Student: This site on a fibroblast growth factor from Acroporidae mixes hydrophobic side chains with charged groups and exposed backbone. How can a minibinder cover the greasy parts while satisfying the polar ones?

The target is: MGDELGIINNFPRLIRLSSKHGYFLRITEDRVEGIADENDKYVSVEMTSVGAGEVTLRGKNSKRFIAMSSTGSLYTTDEKSDECVFKEIYEAAFNSYRSKKYPDWYLAISKSGQAKYGPKTAPGQRAVKFLTNTI

The starting binder, 69 residues long, is: QNNFTKREQRALQRELRRKSRKAGFTPELARQIQRKLNRILPQGSGFTLEQAIDVAEVAVKQVARAAAQ

Predicted structure:
């Protein structure tokens, strides 16, 4: 009934996302942000395939999904919804995560380590580029 | 290492040393950067030299941000 990769597509990868600005993506009960400490308890991320090139990103410790709101704010939620889905885009050594529901907007961490407002994101920015490290 | 030639490996190490020196890093921090880079660029990763240099800059920034907190 599924294809030979169906189990793999549904099984989460445990990863750490490194921002090109030198932060680790942090997913807490309250927010998305960047942190310098690679051993912080909120930097372990479960990446789960939910379609071709489509993923969700859930904090292993917080149990929260990253989501993009209709106003362009990144937020965390325990409720899986279409706002939690991102297109994973490969750009040489780095990946970007474009909101599926709001395709002009990207997951981004600013140079200061804060989540970046979606309308201020663009595909060529350092802020939208991440390295994926398997834990 | 990756599938780099010896010349390419020297070029990558030269760039890493240059970025570390520009940042004012001690030899201890430079070794820390090398360890992070080794985890990111495992053998057979397929990165070009230019891509590896870009990845090396991320490792440098990670160490710099950790040292500044």
């Amino acid at each position: 009934m599924g294809d030979e990769l169906g189990i793999i597509n549904n099984f989460p990868r445990l990863i750490r996302l490194s921002s090109k600005h030198g932060y680790f993506l942090r997913i807490t009960e309250d927010r998305v942000e960047g942190i310098a400490d690679e051993n912080d308890k909120y930097v372990s991320v479960e990446m789960t395939s939910v379609g071709a090139g489509e993923v969700t990103l859930r904090g292993k410790n917080s149990k929260r999904f990253i989501a993009m709101s209709s106003t362009g704010s990144l937020y965390t939620t325990d409720e899986k919804s279409d706002e939690c889905v991102f297109k994973e885009i490969y750009e040489a050594a780095f990946n970007s995560y474009r909101s599926k529901k709001y395709p002009d907007w990207y997951l981004a961490i600013s140079k200061s380590g804060q989540a970046k407002y979606g309308p201020k994101t663009a595909p060529g920015q350092r802020a939208v580029k991440f390295l994926t490290n398997t834990i | 290492q990756n599938n780099f030639t010896k010349r390419e490996q020297r070029a990558l190490q030269r760039e890493l040393r240059r970025k570390s020196r520009k940042a004012g890093f001690t030899p201890e921090l430079a070794r820390q950067i090398q360890r992070k880079l080794n985890r990111i660029l495992p053998q057979g990763s397929g990165f070009t030299l230019e891509q590896a240099i870009d990845v090396a800059e991320v490792a440098v920034k990670q160490v710099a941000r950790a040292a500044a907190q």

Tutor: We can compare variants, each against the current lead, meaning the best design so far. Every structure and outcome here is a computer prediction, with nothing measured.

Student: What does Ile40His do in the binder's second helix?

Tutor: Predicted affinity increases, and this variant becomes the current lead. Isoleucine only grazes the target's Leu131 and Asn133, whereas histidine rests against Leu131 and hydrogen bonds to Asn133. A flat ring with polar nitrogens seems to suit a strand offering both kinds of partner.

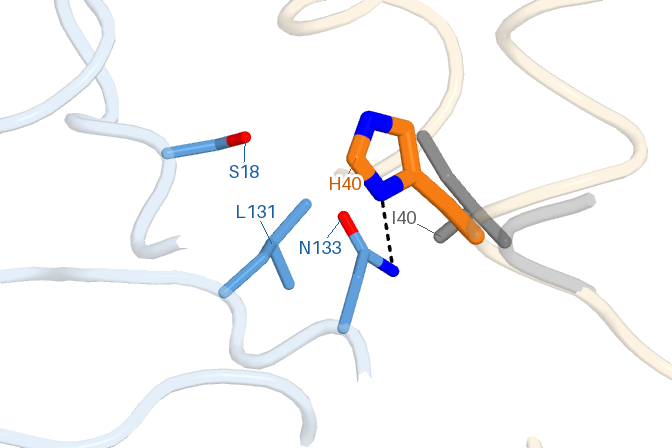
Ile40His near target Ser18, Leu131 and Asn133, with the old side chain gray, the new one orange and target residues blue. In every panel, a dashed line is a polar contact in that particular model; only those that persist from model to model count as bonds in the text.

Student: And His40Thr with Phe47Leu in the binder's loop?

Tutor: The pair is predicted to be damaging, so neither stays. Threonine loses the Leu131 packing and the hydrogen bond to target Asn133, while leucine touches target Ala93 as phenylalanine does. That points to position 40, though this round cannot separate the mutations.

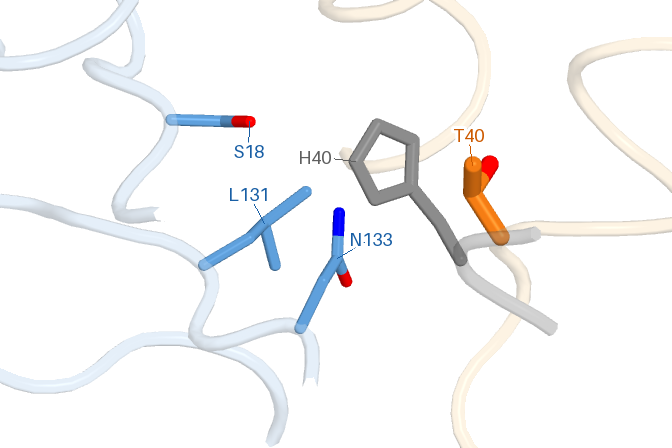
His40Thr beside target Ser18, Leu131 and Asn133.

Student: How about Ile33Ala with Lys61Leu?

Tutor: This is expected to be a stronger binder, and both are carried forward. Position 33, in the second helix, has no lasting target contact either way. In the third helix, Leu61 keeps lysine's packing against target His21 but removes a positive charge near target Arg126. Relief of that repulsion is a plausible explanation.

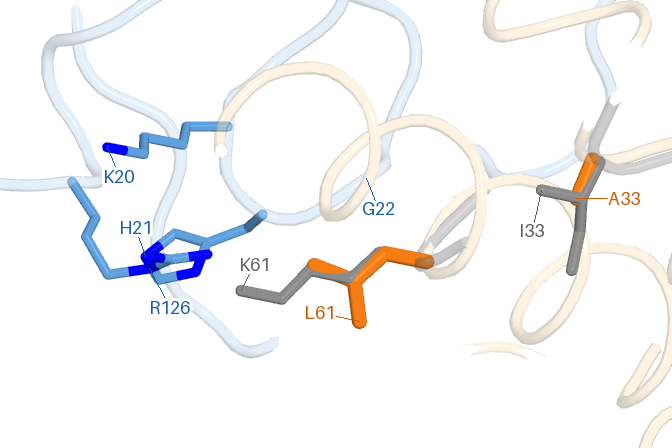
Lys61Leu and Ile33Ala, with target Lys20, His21, Gly22 and Arg126.

Student: What happens with Gln62Val and Arg65Lys, further along the third helix?

Tutor: Predicted affinity decreases sharply, and the current lead stands. Both new side chains still lie against the target around Gly22. However, valine cannot make glutamine's hydrogen bond to target Ser18, and lysine loses arginine's bonds to target Tyr23 and the His21 backbone. Among other shifts, binder Arg39 gives up its salt bridge to target Glu38. Packing alone appears insufficient here.

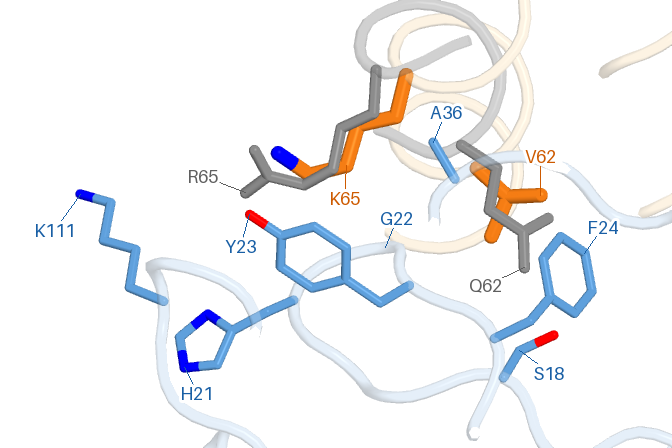
Gln62Val and Arg65Lys among target Ser18, His21, Gly22, Tyr23 and Phe24.

Student: What about Gln51Ala and Val58Glu in the same helix?

Tutor: They are predicted to be severely damaging and are dropped. In the current lead, Gln51 touches target Ala92, and Val58 nestles among target Lys20, Phe94 and Leu131. The variant has no reliable bound arrangement, so its contacts are unknown. Burying a carboxylate in that largely hydrophobic spot would probably be costly.

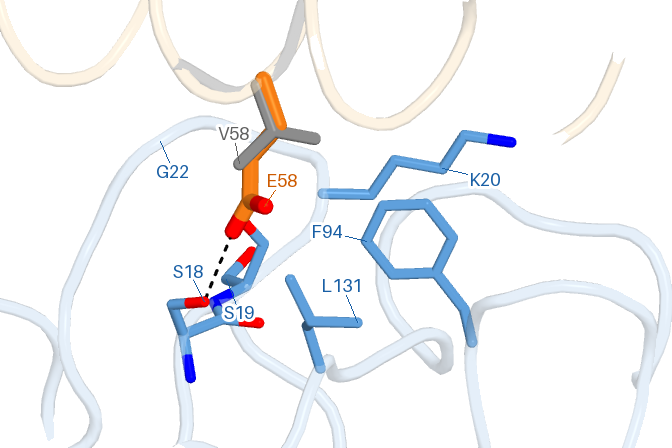
Val58Glu with target Lys20, Phe94, Leu131 and their neighbours.

Student: And Val55Tyr with Val58Lys?

Tutor: That is expected to be a much weaker binder, so both valines stay. Again the binder cannot be placed with confidence. Val55 normally shares target Leu131 with Val58, so tyrosine may crowd this patch while lysine brings charge into it.

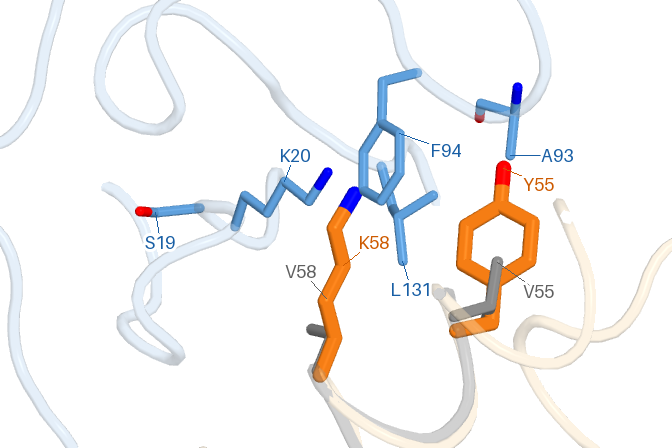
Val55Tyr and Val58Lys laid onto the earlier design's pose, near target Lys20, Phe94 and Leu131.

Student: What comes of Gly44Arg and Phe47Leu, both in the binder's loop?

Tutor: Together they are predicted to be advantageous, and both join the current lead. Glycine makes no stable contact, but arginine lies along target Ala93 and Leu131, hydrogen bonding to Asn133 and the backbone of Ala93 and Thr132. Its long stem and donor-rich tip seem well matched to this surface. Leu47 keeps the Ala93 contact. Binder Gln43 also engages target Asn133 and Thr134, although binder Arg39 and Arg65 lose hydrogen bonds to target Asn133 and Tyr23, respectively. Either mutation may contribute.

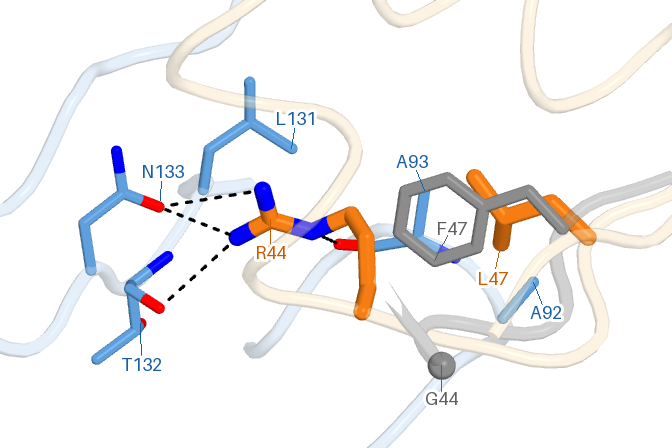
Gly44Arg and Phe47Leu, with the old binder laid onto the new pose, near target Ala93, Leu131, Thr132 and Asn133.

Student: What does Gln69Ile do at the binder's C-terminus?

Tutor: It is predicted to be tolerated, with little change, and is not adopted. Glutamine's contact with target Ala36 disappears and isoleucine finds no replacement, suggesting that this contact matters little.

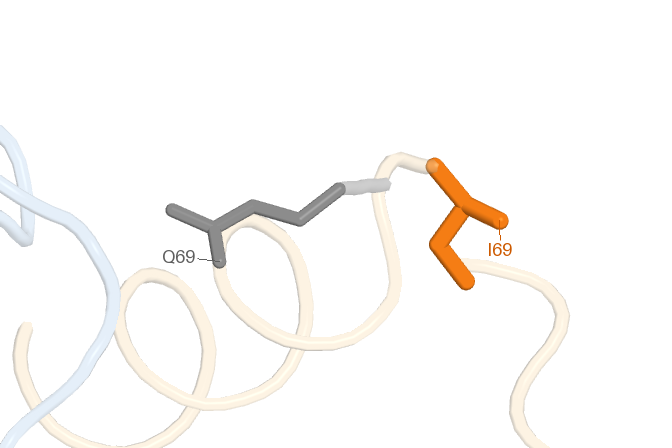
Gln69Ile, with the old binder laid onto the new pose and no target residue close enough to draw.

Student: How do Arg44Val and Glu57Asp fare?

Tutor: Predicted affinity decreases, so neither is kept. Valine still touches target Ala93 but loses arginine's hydrogen bonds and its reach to Leu131. In the third helix, Glu57 forms a salt bridge with target Arg126 that the shorter aspartate does not maintain. Length may matter at both positions.

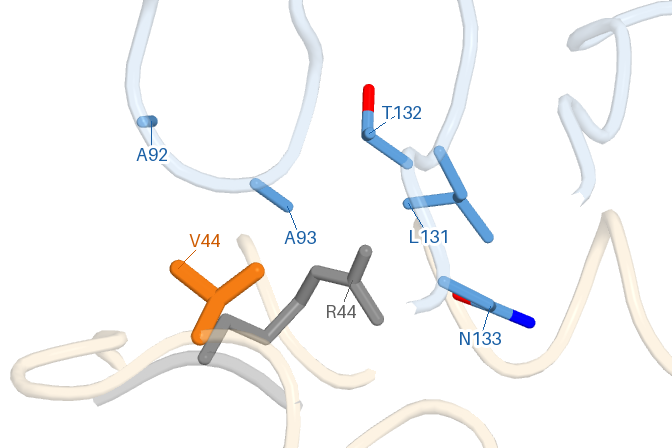
Arg44Val beside target Ala93, Leu131, Thr132 and Asn133.

Student: And Glu57Lys with Arg65Gln?

Tutor: This is expected to be a weaker binder, and it is set aside. Reversing the charge at 57 removes the salt bridge to target Arg126. Gln65 preserves the bond to the target's His21 backbone and the packing against Gly22 and Tyr23, but no longer reaches Ala36. Both losses could count.

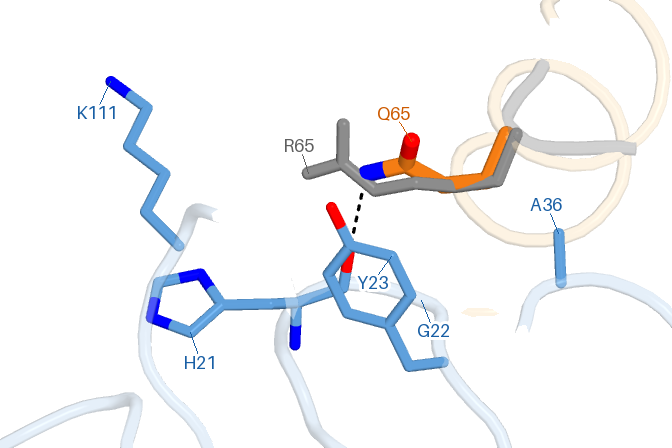
Arg65Gln near target His21, Gly22, Tyr23 and Ala36.

Student: What about Val58His and Ala66Met in the third helix?

Tutor: The combination is predicted to be damaging and is not retained. Histidine hydrogen bonds to target Ser18 and still meets Phe94 and Leu131, though not Lys20, while methionine reaches target Asp37. Binder Asp54 gains a salt bridge to Lys20, but binder Val55, Glu57 and Gln62 lose contact with target Leu131, Arg126 and Phe24, respectively. The larger ring may be nudging the helix out of place.

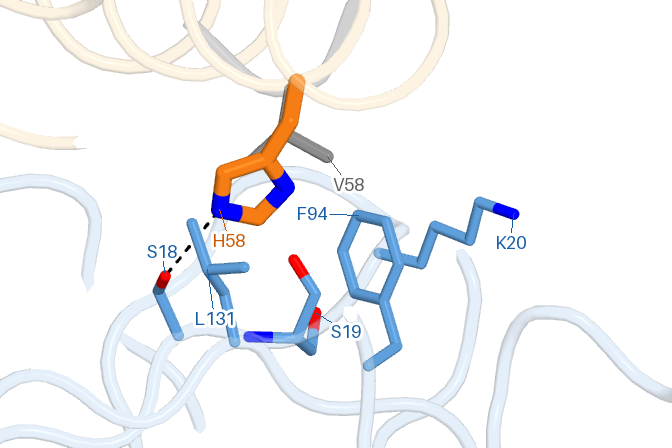
Val58His among target Ser18, Lys20, Phe94 and Leu131.

Student: What does Val58Trp do alone?

Tutor: Predicted affinity decreases steeply, and valine stays. Tryptophan hydrogen bonds to target Ser18 and the Ser19 backbone but abandons Lys20 and Phe94. Binder Asp54 and Val55 also come away from target Phe94 and Leu131. This round isolates position 58, and its other variants fit the same inference: the spot favors a small hydrophobic side chain, even over one offering new hydrogen bonds.

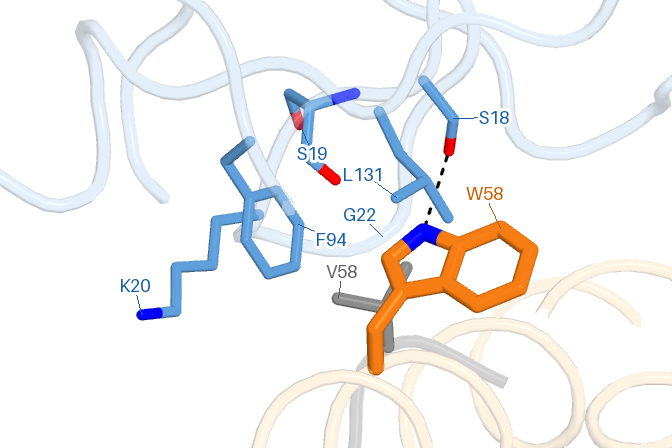
Val58Trp with target Ser18, Ser19, Lys20, Phe94 and Leu131.

Student: And Arg39His in the second helix?

Tutor: Predicted affinity is about the same, so the current lead remains. The salt bridge to target Glu38 goes, and histidine merely brushes target Asn133. That bridge seems dispensable, perhaps because binder Lys36 also pairs with Glu38.

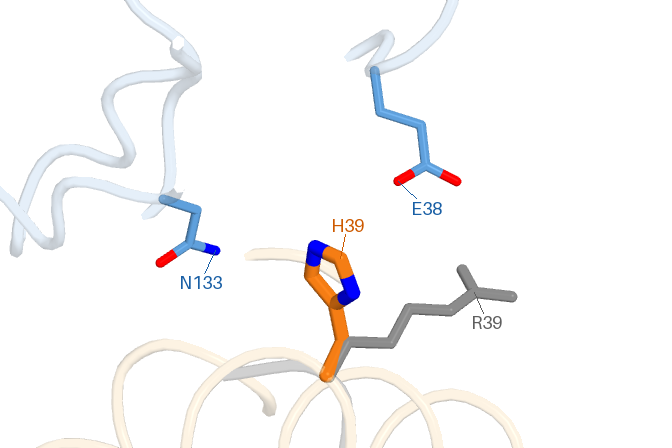
Arg39His with target Glu38 and Asn133.

Student: What follows from Leu47Phe with Arg65Gln?

Tutor: The pair is predicted to be highly damaging and is discarded. Phenylalanine still touches target Ala93, and glutamine again keeps most of arginine's contacts while losing target Ala36. Binder Arg44 also slips off target Leu131, hinting that phenylalanine disturbs the loop. These modest changes do not explain so large a drop.

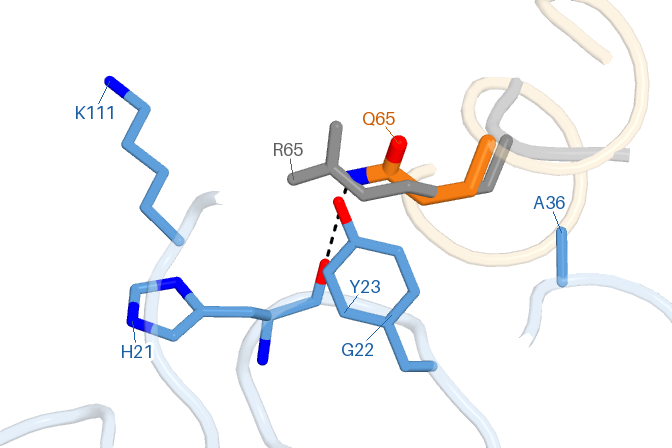
Arg65Gln alongside target His21, Gly22, Tyr23 and Ala36.

Student: How about Arg39Asn and Gln62Ile?

Tutor: A weaker binder is expected, so neither goes forward. Asparagine loses the bridge to target Glu38. Isoleucine keeps the packing against target Gly22 and Phe24 but cannot hydrogen bond to Ser18, and contacts also rearrange around binder His40, Gln43 and Arg44. Since histidine is tolerated at 39, position 62 is the likelier cause.

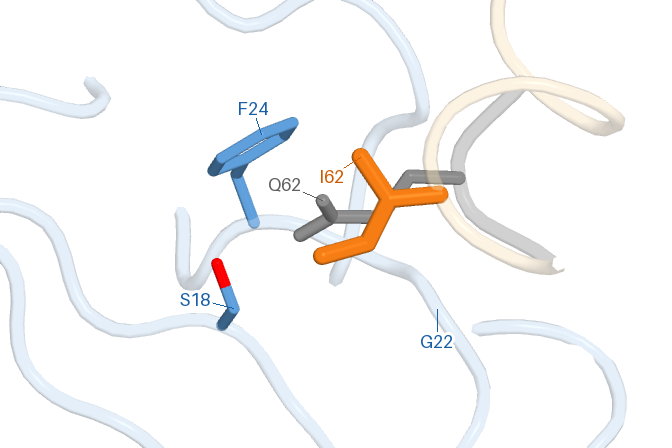
Gln62Ile near target Ser18, Gly22 and Phe24.

Student: And Gln43Asn with Ala66Trp?

Tutor: They are predicted to be tolerated, with no clear gain, and are left out. At the end of the second helix, asparagine reproduces glutamine's contact with target Asn133 and its bond to the Thr134 backbone. Where Ala66 only skims target Ala36, tryptophan leans on target Asp37, apparently to little benefit.

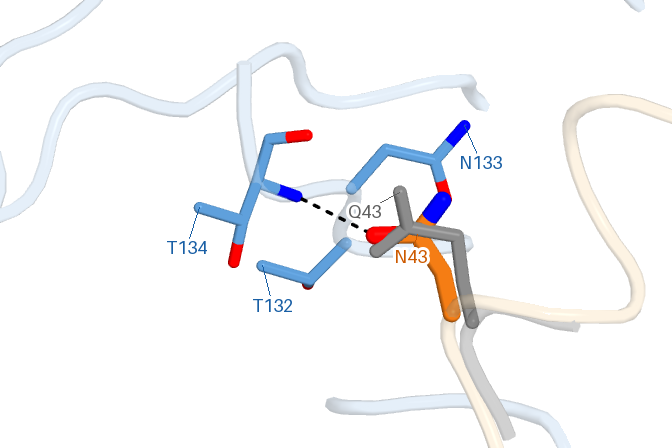
Gln43Asn beside target Thr132, Asn133 and Thr134.

Student: Which design ranks highest overall?

Tutor: The one carrying Ile33Ala, Ile40His, Gly44Arg, Phe47Leu and Lys61Leu, which is expected to be a much stronger binder than the start and has a confidently modelled interface.

Its sequence is: QNNFTKREQRALQRELRRKSRKAGFTPELARQAQRKLNRHLPQRSGLTLEQAIDVAEVAVLQVARAAAQ

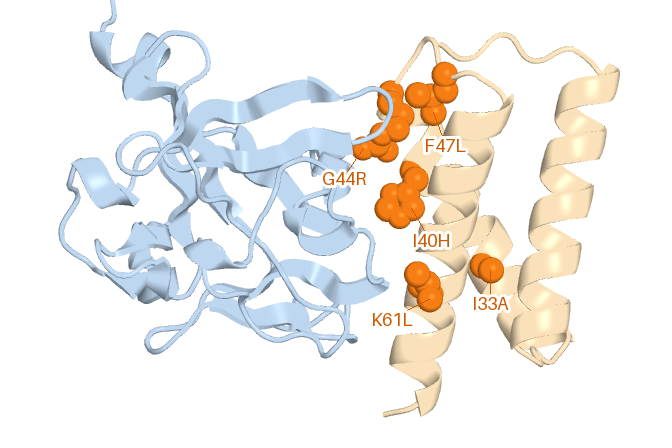
The whole final complex, with the target pale blue, the binder pale orange and side chains that differ from the start as orange spheres.

Student: So what does this target want from a binder?

Tutor: The predictions favor a compact hydrophobic centre, with Val58 against target Phe94 and Leu131 and Val55 alongside. Around it, they favor side chains that both pack and hydrogen bond: His40 and Arg44 along the target's Leu131 to Asn133 strand, Gln62 at target Ser18, and Arg65 at the target's His21 backbone. Near target Arg126, they prefer acidic Glu57 and neutral Leu61, while Leu47 appears to suit the loop beside Arg44. Many of these preferences rest on paired mutations, and positions 39, 43, 66 and 69 look more permissive. The predictions argue against bulk or charge at 58, positive charge near target Arg126, and trading the hydrogen bonds at 40, 44 or 62 for hydrophobic packing alone.